A nanobody against a thioredoxin domain, replacement by replacement

Let us begin with a glycine. It sits in a loop at the center of today's binding site, and with no side chain to shield it, its backbone lies open to an approaching partner. Our target is a thioredoxin domain-containing protein from Gammaproteobacteria, and our binder is a nanobody of 121 residues.

Here is the target: MEALAHDDLHERLARARGVVLLLFTAVGCGVCRQMRAALTQCQALRVIEVDAGLDPALANEFDVFHLPALFVYRDGRYHGPLAVEPLPARIEAGLSALLAAPAQDPP

And here is the starting nanobody: QVQLVESGGGLVQAGGSLRLSCAASGFTFSTYSAHWYRQAPGKEREWVAAIDAGGTRTHYADSVKGRFTISRDNAKNTVYLQMNSLKPEDTAVYYCNVNSYDDDGRYRGYWGQGTQVTVSA

Backbone model:
């Protein structure tokens, strides 16, 4: 996972093929560690992690005030926030539901 | 009580250098990410630079890359901004900001009062 500048993130998301999860976290956030652990137990997911403490401008752009926060993209299209417990089955079910719906305008 | 106190501002000619300091007290500074922001008269506050709690990762606005360096000394509870090759458009009040998140993922942040930097042609 890598930290990205604001403009570089949007370009990278727009170019990405397949499903990409955008994960906001911060150092010291215990529930963020739980989410990372759950994500590594899922199928091989592409995750871009943003440190919200280091990049508060990106966190504000996505309306992120409480961590962790997950957002779903597919083929450069935004599919919405993924608000689920940090459990692999819940992540996979929530992801499937979001991807069954049409793409949305990005935040 | 929590305090962030900026210092080191002043009047400098274009091409010159200044070093800003932000001294923190009243909280565990070493667990907070630190930032510098600036606000010129009549403009919105803009982000300038960031450093993580451990001091290992830094980011800069494009307008200051290569000229400004953020650093921190956690033993002195202080974050710095070394500003080189200053330009008149760098004239602004410079603010120190720190933030952290707790175990439950909730935000905490503090702001300093600012220090004036004026760059004359």
């Amino acid at each position: 996972m890598e930290a990205l500048a604001h403009d570089d993130l949007h370009e990278r998301l727009a170019r990405a093929r397949g499903v990409v999860l955008l994960l906001f976290t911060a150092v010291g956030c215990g529930v963020c560690r739980q989410m990372r652990a759950a994500l590594t137990q899922c199928q091989a997911l592409r995750v871009i992690e943003v440190d919200a403490g280091l990049d508060p401008a990106l966190a504000n752009e996505f309306d992120v005030f409480h961590l962790p926060a997950l957002f779903v993209y597919r083929d450069g299209r935004y599919h919405g926030p993924l608000a689920v417990e940090p459990l692999p089955a819940r992540i996979e079910a929530g992801l499937s539901a979001l991807l069954a719906a049409p793409a949305q305008d990005p935040p | 009580q929590v305090q962030l106190v900026e210092s080191g501002g002043g009047l400098v000619q274009a091409g010159g250098s200044l070093r800003l300091s932000c001294a923190a007290s009243g909280f565990t500074f070493s667990t907070y990410s630190a930032h510098w922001y600036r606000q010129a008269p009549g403009k919105e506050r803009e982000w300038v630079a960031a450093i993580d709690a451990g001091g290992t990762r830094t980011h800069y606005a494009d307008s200051v890359k290569g000229r400004f360096t953020i650093s921190r000394d956690n033993a002195k509870n202080t974050v710095y901004l070394q500003m080189n090759s200053l330009k008149p458009e760098d004239t602004a009040v410079y603010y120190c900001n720190v933030n952290s998140y707790d175990d439950d993922g909730r935000y905490r942040g503090y702001w300093g009062q600012g220090t004036q930097v004026t760059v004359s042609a």

Residues are numbered sequentially along each chain, not by an antibody scheme. Every structure and outcome here is computational, with a model's assessment of the predicted interface standing in for an assay.

Our glycine is the target's Gly53. In the starting complex, the binder's His35 and Asn99 hydrogen bond to its backbone, and Ser33 rests against it. The binder's Arg57 and His59 meet the neighboring Leu54, and Arg57 also forms a salt bridge with the target's Asp51. Meanwhile the binder's CDR3 loop reaches across to the target's Gly30, Val31 and Arg33, in a helix, and to His66 and Leu67, in another loop.

All replacements are in the binder. We compare each variant with the parent sequence, meaning the best design up to that point.

Variant 1. We start with R57K/Y101V. Arg57, in CDR2, pairs with the target's Asp51 and leans on Leu54, while Tyr101, in CDR3, lies against the target's Ala26, Ala52 and Leu67. Predicted affinity falls sharply. The model cannot place the binder with confidence, so we have no new contacts to read. Lysine keeps the charge but lacks arginine's broad hydrogen-bonding head, and valine has much less reach than tyrosine. Either could matter, and the pair does not separate them.

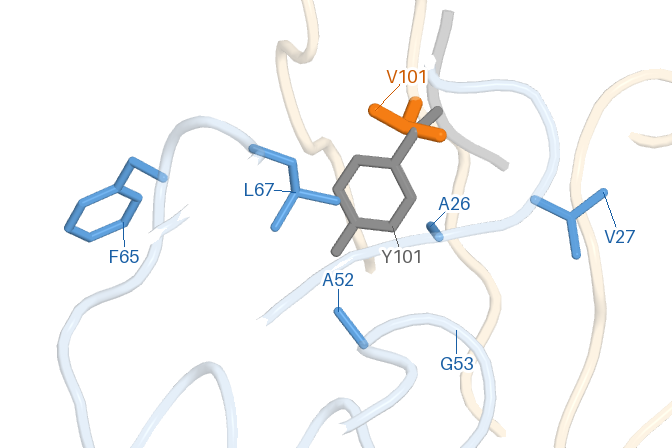
Y101V is shown near the target's Ala26, Ala52 and Leu67, with the old side chain in gray, the new one in orange and target residues in blue. The close-ups each come from a single predicted structure, whose polar contacts are dashed; the discussion ignores those that don't recur across predictions.

Variant 2. Next comes A50V/Y107W. Ala50, in CDR2, only grazes the target's Leu54, and Tyr107, in CDR3, is similarly marginal at the target's Phe65. Here predicted binding is much weaker, and no reliable binding arrangement emerges. Both replacements add bulk, so crowding at one site or the other is a possible cause.

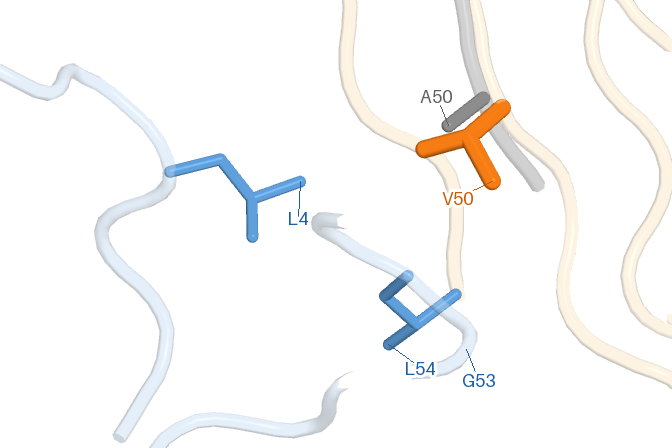
A50V is shown with the target's Gly53 and Leu54.

Variant 3. In R57M/Y107H, we replace the arginine that meets the target's Asp51 and Leu54, along with the tyrosine that brushes Phe65. Predicted binding is reduced. Met57 still lies against Leu54 but cannot form the salt bridge, His107 has no lasting contact, and the binder's Asn99 loses its hydrogen bond to Gly53. Losing those polar interactions is a plausible explanation, although the histidine may share responsibility.

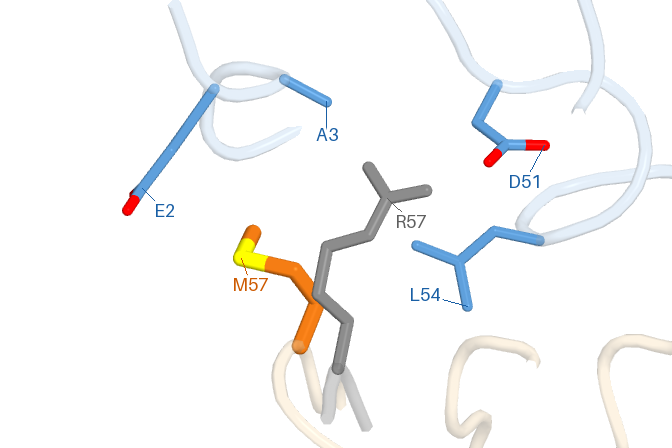
R57M is shown with the target's Asp51 and Leu54.

Variant 4. Now consider A50P/R106K. Ala50 is at the fringe of the target's Leu54, and Arg106, in CDR3, rests on the target's His66. Predicted binding is essentially unchanged, and we keep the parent sequence. Pro50 makes fuller contact with Leu54, Lys106 stays on His66, and the binder's Trp47 reaches the target's Asp55. However, the binder's His59 leaves Leu54, and its Asp103 loses a salt bridge to the target's Arg33. The gains and losses may simply cancel.

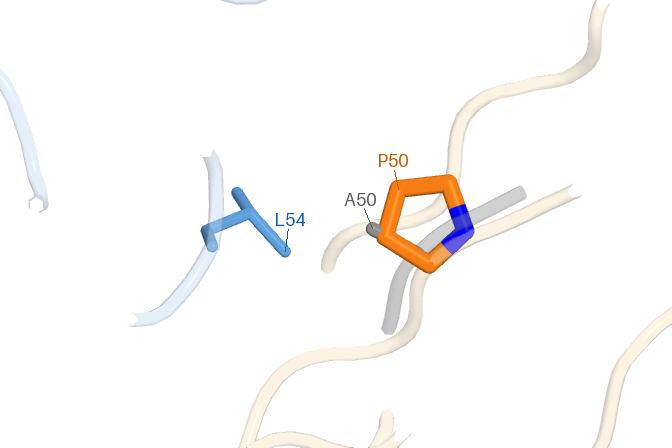
A50P is shown beside the target's Leu54.

Variant 5. T56D puts a negative charge in CDR2, where Thr56 has no consistent contact with the target. Predicted affinity stays about level. The aspartate finds no partner either, presumably remaining in solvent, and we do not keep it.

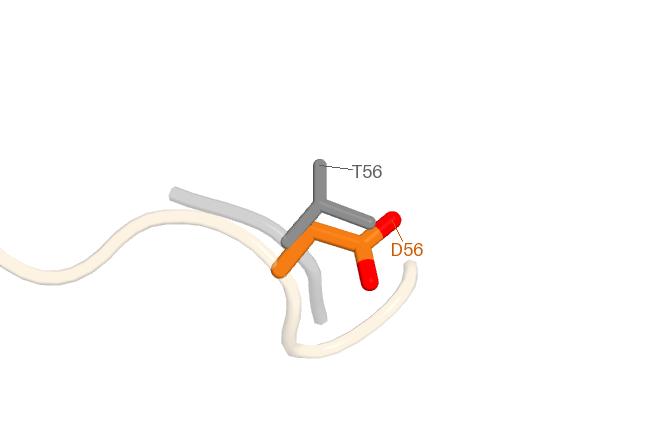
T56D is shown, with no target residue close enough to draw.

Variant 6. Y101R/D103I alters CDR3. Tyr101 covers the target's Ala26, Ala52 and Leu67. Asp103 makes backbone-to-backbone hydrogen bonds with the target's Gly30 and Val31, hydrogen bonds further to the Gly30 backbone, and pairs with Arg33. The result is a large fall in predicted affinity, with no dependable model of the complex. Arginine would bring charge to a nonpolar patch, while isoleucine would remove the carboxylate from a polar one. Both look like mismatches, but we cannot apportion the loss.

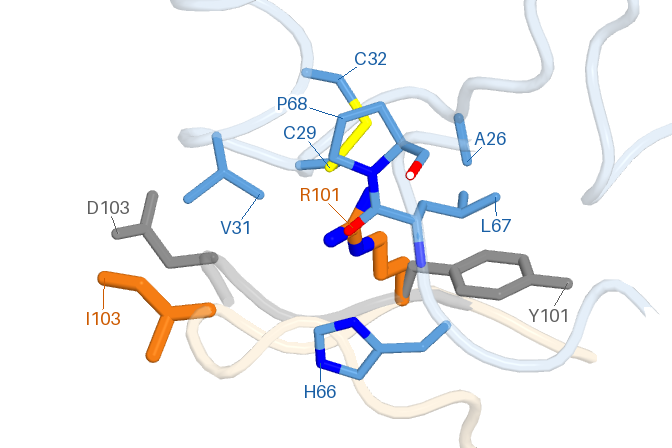
Y101R/D103I is laid onto the earlier design's pose, near the target's Ala26, Cys29, Val31, His66 and Leu67.

Variant 7. With G54D, we replace a CDR2 glycine that stands clear of the target. There is no appreciable change in predicted binding. The binder's Asp54 also stays out of contact, so the loop appears to accept a side chain without profiting from it. The parent sequence stands.

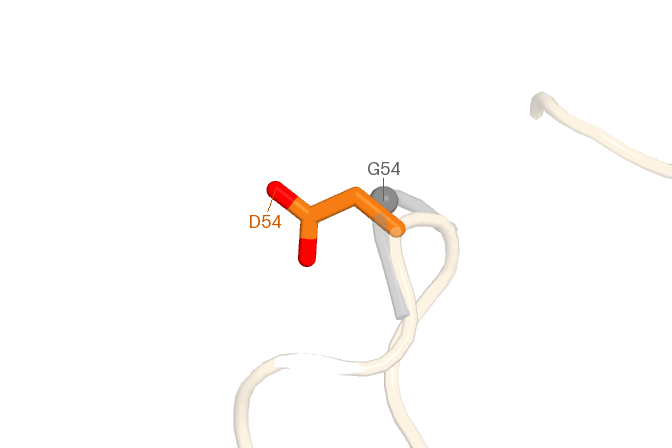
G54D is shown without any target residue in drawing range.

Variant 8. R106Y replaces the arginine lying against the target's His66. Predicted binding is stronger, and this becomes the parent sequence. Tyr106 meets the same histidine, so the partner has not changed, though the fit may have. A flat, fairly rigid ring could suit the imidazole better than a flexible, charged chain. That reading agrees with variant 4, where lysine, accompanied by A50P, brought no gain.

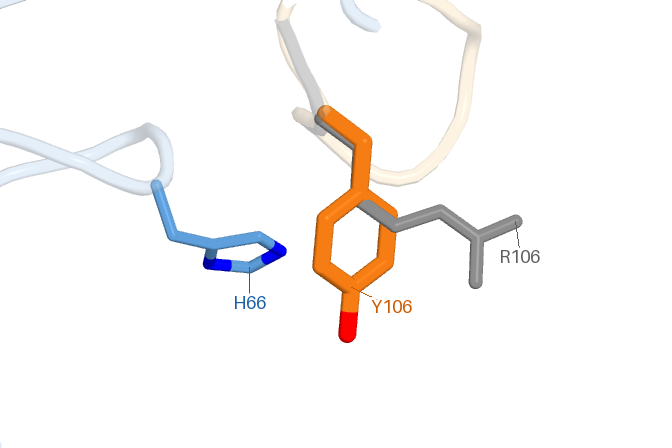
R106Y is shown next to the target's His66.

Variant 9. We move to CDR1 for S33N, where Ser33 sits against the target's Gly53. Predicted affinity rises, and we carry the replacement forward alongside R106Y. Asn33 retains Gly53 and extends to Leu54. No new hydrogen bond appears, so the likely benefit is that a slightly larger side chain fills the space over this loop more fully.

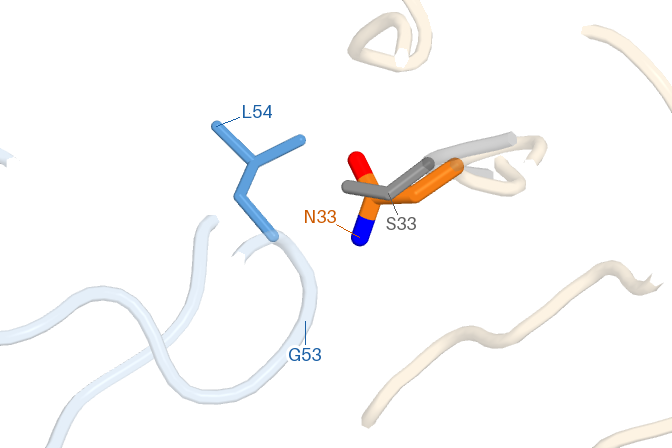
S33N is shown with the target's Gly53 and Leu54.

Variant 10. Close by is H35A. His35 hydrogen bonds to the backbone of the target's Gly53 and contacts Leu54 and Pro56. This time predicted binding is weaker. Ala35 does not reach the target, the binder's Asn99 loses both its hydrogen bond and its packing at Gly53, and Asn33 slips off Leu54. The binder's Trp47 gains the target's Pro56 and Ala57, and its Ala50 gains Leu54, but these do not compensate. We can infer that the histidine both grips the glycine loop and helps seat it against neighboring binder residues.

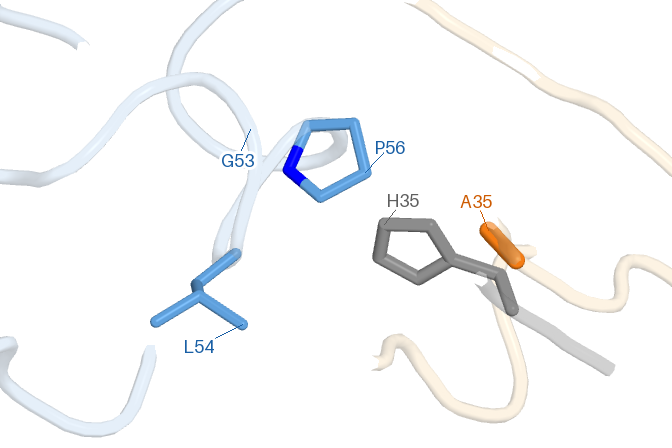
H35A is shown with the target's Gly53, Leu54 and Pro56.

Variant 11. D102M concerns a CDR3 aspartate that skims the target's Gly28 and Cys29. Predicted affinity falls. Met102 makes similarly faint contact with these residues and with Gly30, so the contacts do not explain the loss. Perhaps the aspartate helps shape the loop, or is more comfortable in solvent than methionine.

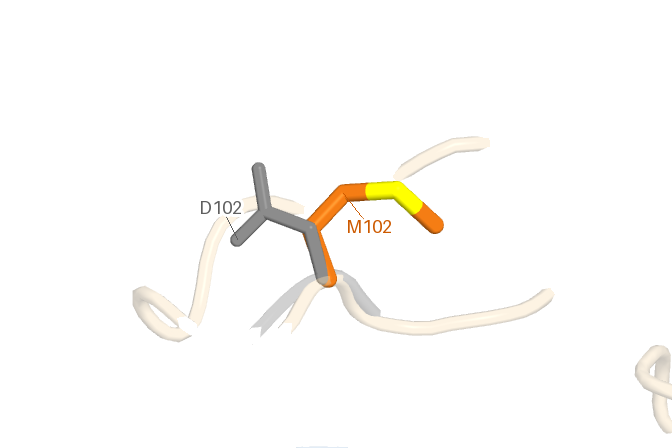
D102M is shown, with no target residue near enough to include.

Variant 12. A53P/Y107P introduces prolines in CDR2 and CDR3. The binder's Ala53 has no regular contact, and Tyr107 lightly touches the target's Phe65. Predicted binding is improved, and both replacements join the parent sequence. Pro53 remains off the target, but Pro107 settles against Phe65, and the binder's Tyr106 now reaches that ring too. Proline restricts the backbone and offers a compact nonpolar face, which may position CDR3 more favorably. Stiffening of CDR2 could also contribute, and neither proline is tested alone.

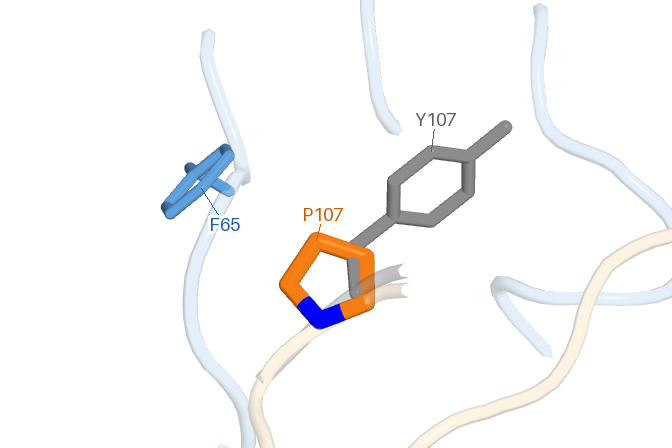
Y107P is shown beside the target's Phe65.

Variant 13. One position along is R108T, at an arginine with no sustained target contact. Predicted binding is about the same, and the replacement is not retained. Thr108 is also out of contact, suggesting that neither length nor positive charge matters much here.

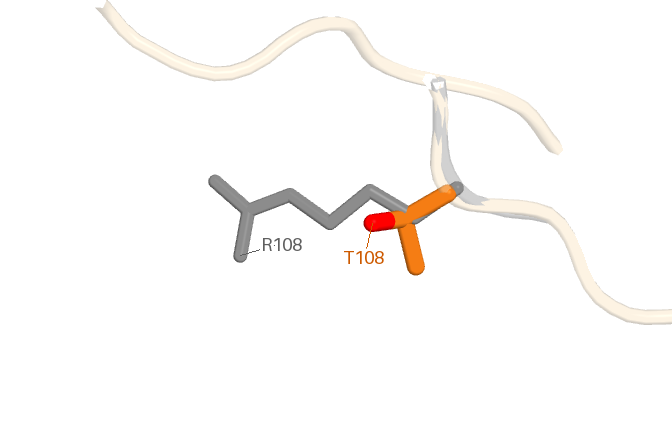
R108T is shown, with the target too distant to draw.

Variant 14. Y101Q/D103Y replaces the tyrosine on the target's Ala26, Ala52 and Leu67, and the aspartate bonded to Gly30, Val31 and Arg33. Predicted binding is greatly reduced. The binder shifts position: Gln101 forms a backbone hydrogen bond with the target's Glu49, while Tyr103 bonds to the backbone of the target's Val47, lies against that residue, and hydrogen bonds to Glu49. The binder's Ala50 gains Leu54, but its Asp104 and Gly105 lose their bonds to His66 and Leu67, and Tyr106 leaves Phe65. New hydrogen bonds, then, need not mean progress. As in variant 6, one or both original residues probably keep CDR3 in register.

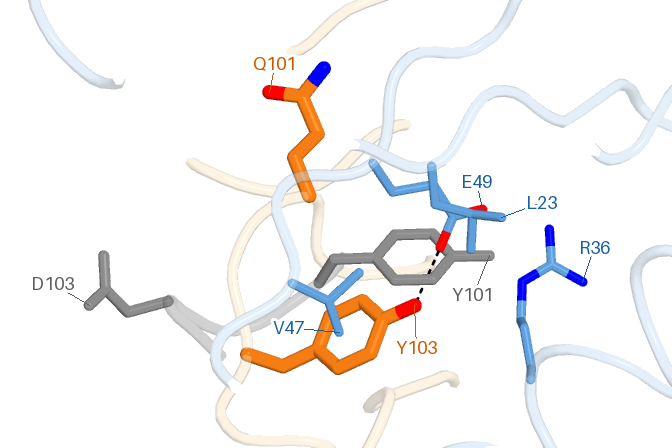
Y101Q/D103Y is shown with the old binder laid onto the new pose, near the target's Leu23, Arg36, Val47 and Glu49.

Variant 15. In T56D/G109E, acids replace Thr56 in CDR2 and Gly109 in CDR3, neither of which engages the target. Predicted affinity hardly moves. Both new side chains remain unpartnered, which probably explains it, and we keep neither.

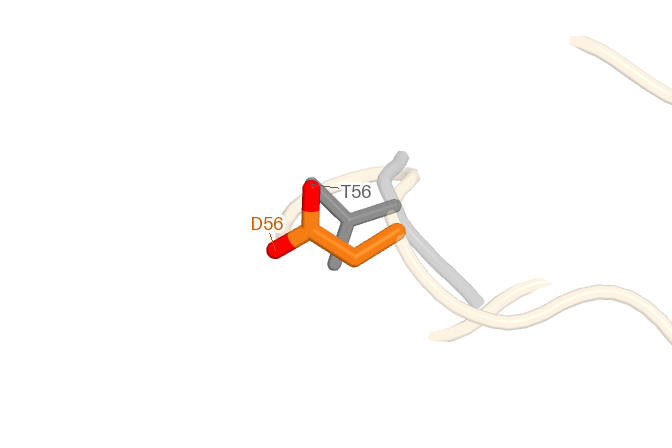
T56D is shown with no target residue nearby.

Variant 16. G54D/T56D places aspartates together in CDR2, at positions that lie away from the target. The pair leaves predicted binding unchanged. Neither makes a steady contact, just as when each is tried alone, so even clustered charge seems immaterial here. We stay with the parent sequence.

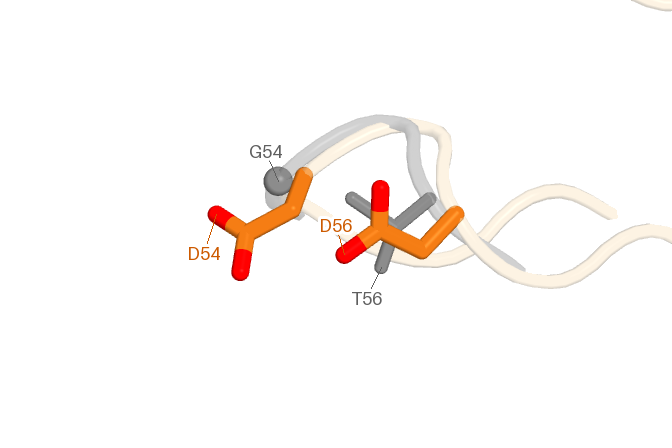
G54D/T56D is shown, with no target residue within drawing distance.

Variant 17. T56D/S100R combines the CDR2 aspartate with an arginine in CDR3, where Ser100, like Thr56, has no persistent contact. Predicted affinity is comparable to that of the parent sequence, which we retain. Asp56 stays free, Arg100 just reaches the target's Gly28, and the binder's Tyr101 picks up Gly53. These additions are apparently too small to register.

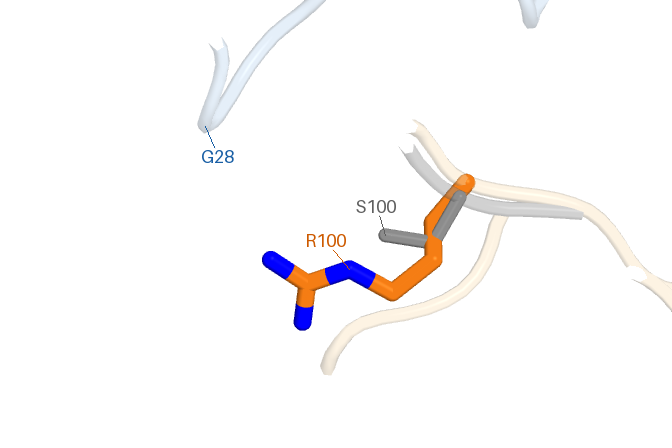
S100R is shown near the target's Gly28.

Variant 18. G109E, on its own, replaces a CDR3 glycine that does not meet the target. Predicted binding shows no real change. Glu109 makes no lasting contact, consistent with variant 15, and is left out.

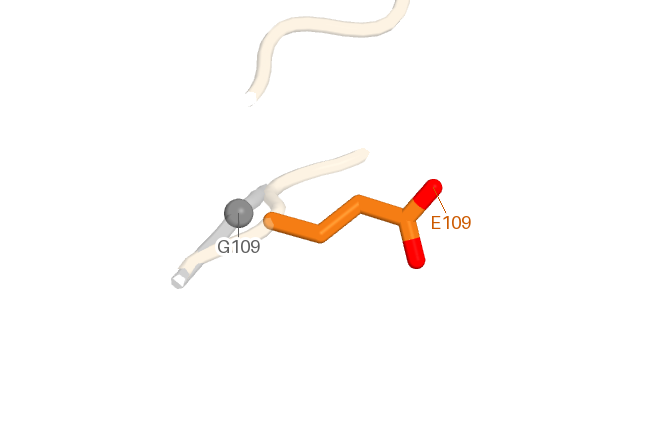
G109E is shown, with no target residue close enough to appear.

The best design overall is therefore variant 12, which carries S33N/A53P/R106Y/Y107P. Its predicted binding is much stronger than that of the starting nanobody, and its interface is modelled with confidence.

Here is its sequence: QVQLVESGGGLVQAGGSLRLSCAASGFTFSTYNAHWYRQAPGKEREWVAAIDPGGTRTHYADSVKGRFTISRDNAKNTVYLQMNSLKPEDTAVYYCNVNSYDDDGYPRGYWGQGTQVTVSA

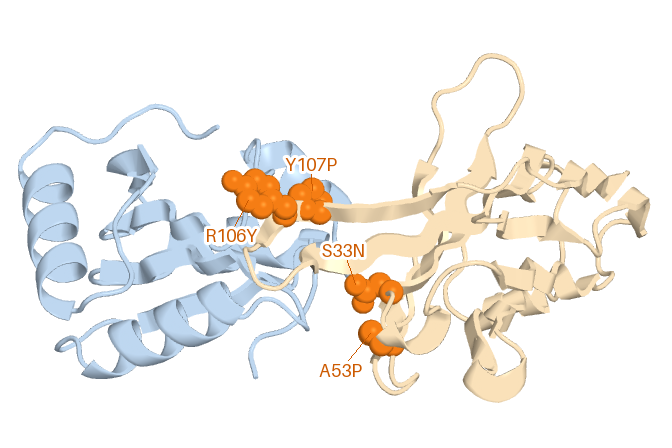
The whole final complex is shown with the target in pale blue, the binder in pale orange, and side chains that differ from the start as orange spheres.

So what does this target want? Around its Gly53, the predictions favor hydrogen-bonding side chains that fit closely: the binder's His35 and Asn99 for the exposed backbone, and asparagine over serine at position 33. That asparagine retains Gly53 in the final model, although its contact with Leu54 does not persist. The binder's Asp52, His59 and Arg57 cover Leu54, with the arginine also answering the target's Asp51.

In CDR3, the predictions favor keeping the aromatic Tyr101 on the target's Ala26, Ala52 and Leu67, and the acidic Asp103 at Gly30, Val31 and Arg33. They also favor preserving the backbone bonds from the binder's Asp104 and Gly105 to His66 and Leu67. The target's Phe65 and His66 appear to suit rings, namely tyrosine at binder position 106 and proline at 107, the latter introduced together with Pro53.

The predictions argue against trimming His35 to alanine or exchanging Asp102 for methionine. On the evidence of paired replacements, they also discourage disturbing Arg57, Tyr101 or Asp103, or combining valine at 50 with tryptophan at 107. Changing charge at binder positions 54, 56, 100, 108 and 109 brings no predicted benefit. What they favor is keeping the polar anchors intact and refining the fit beside them.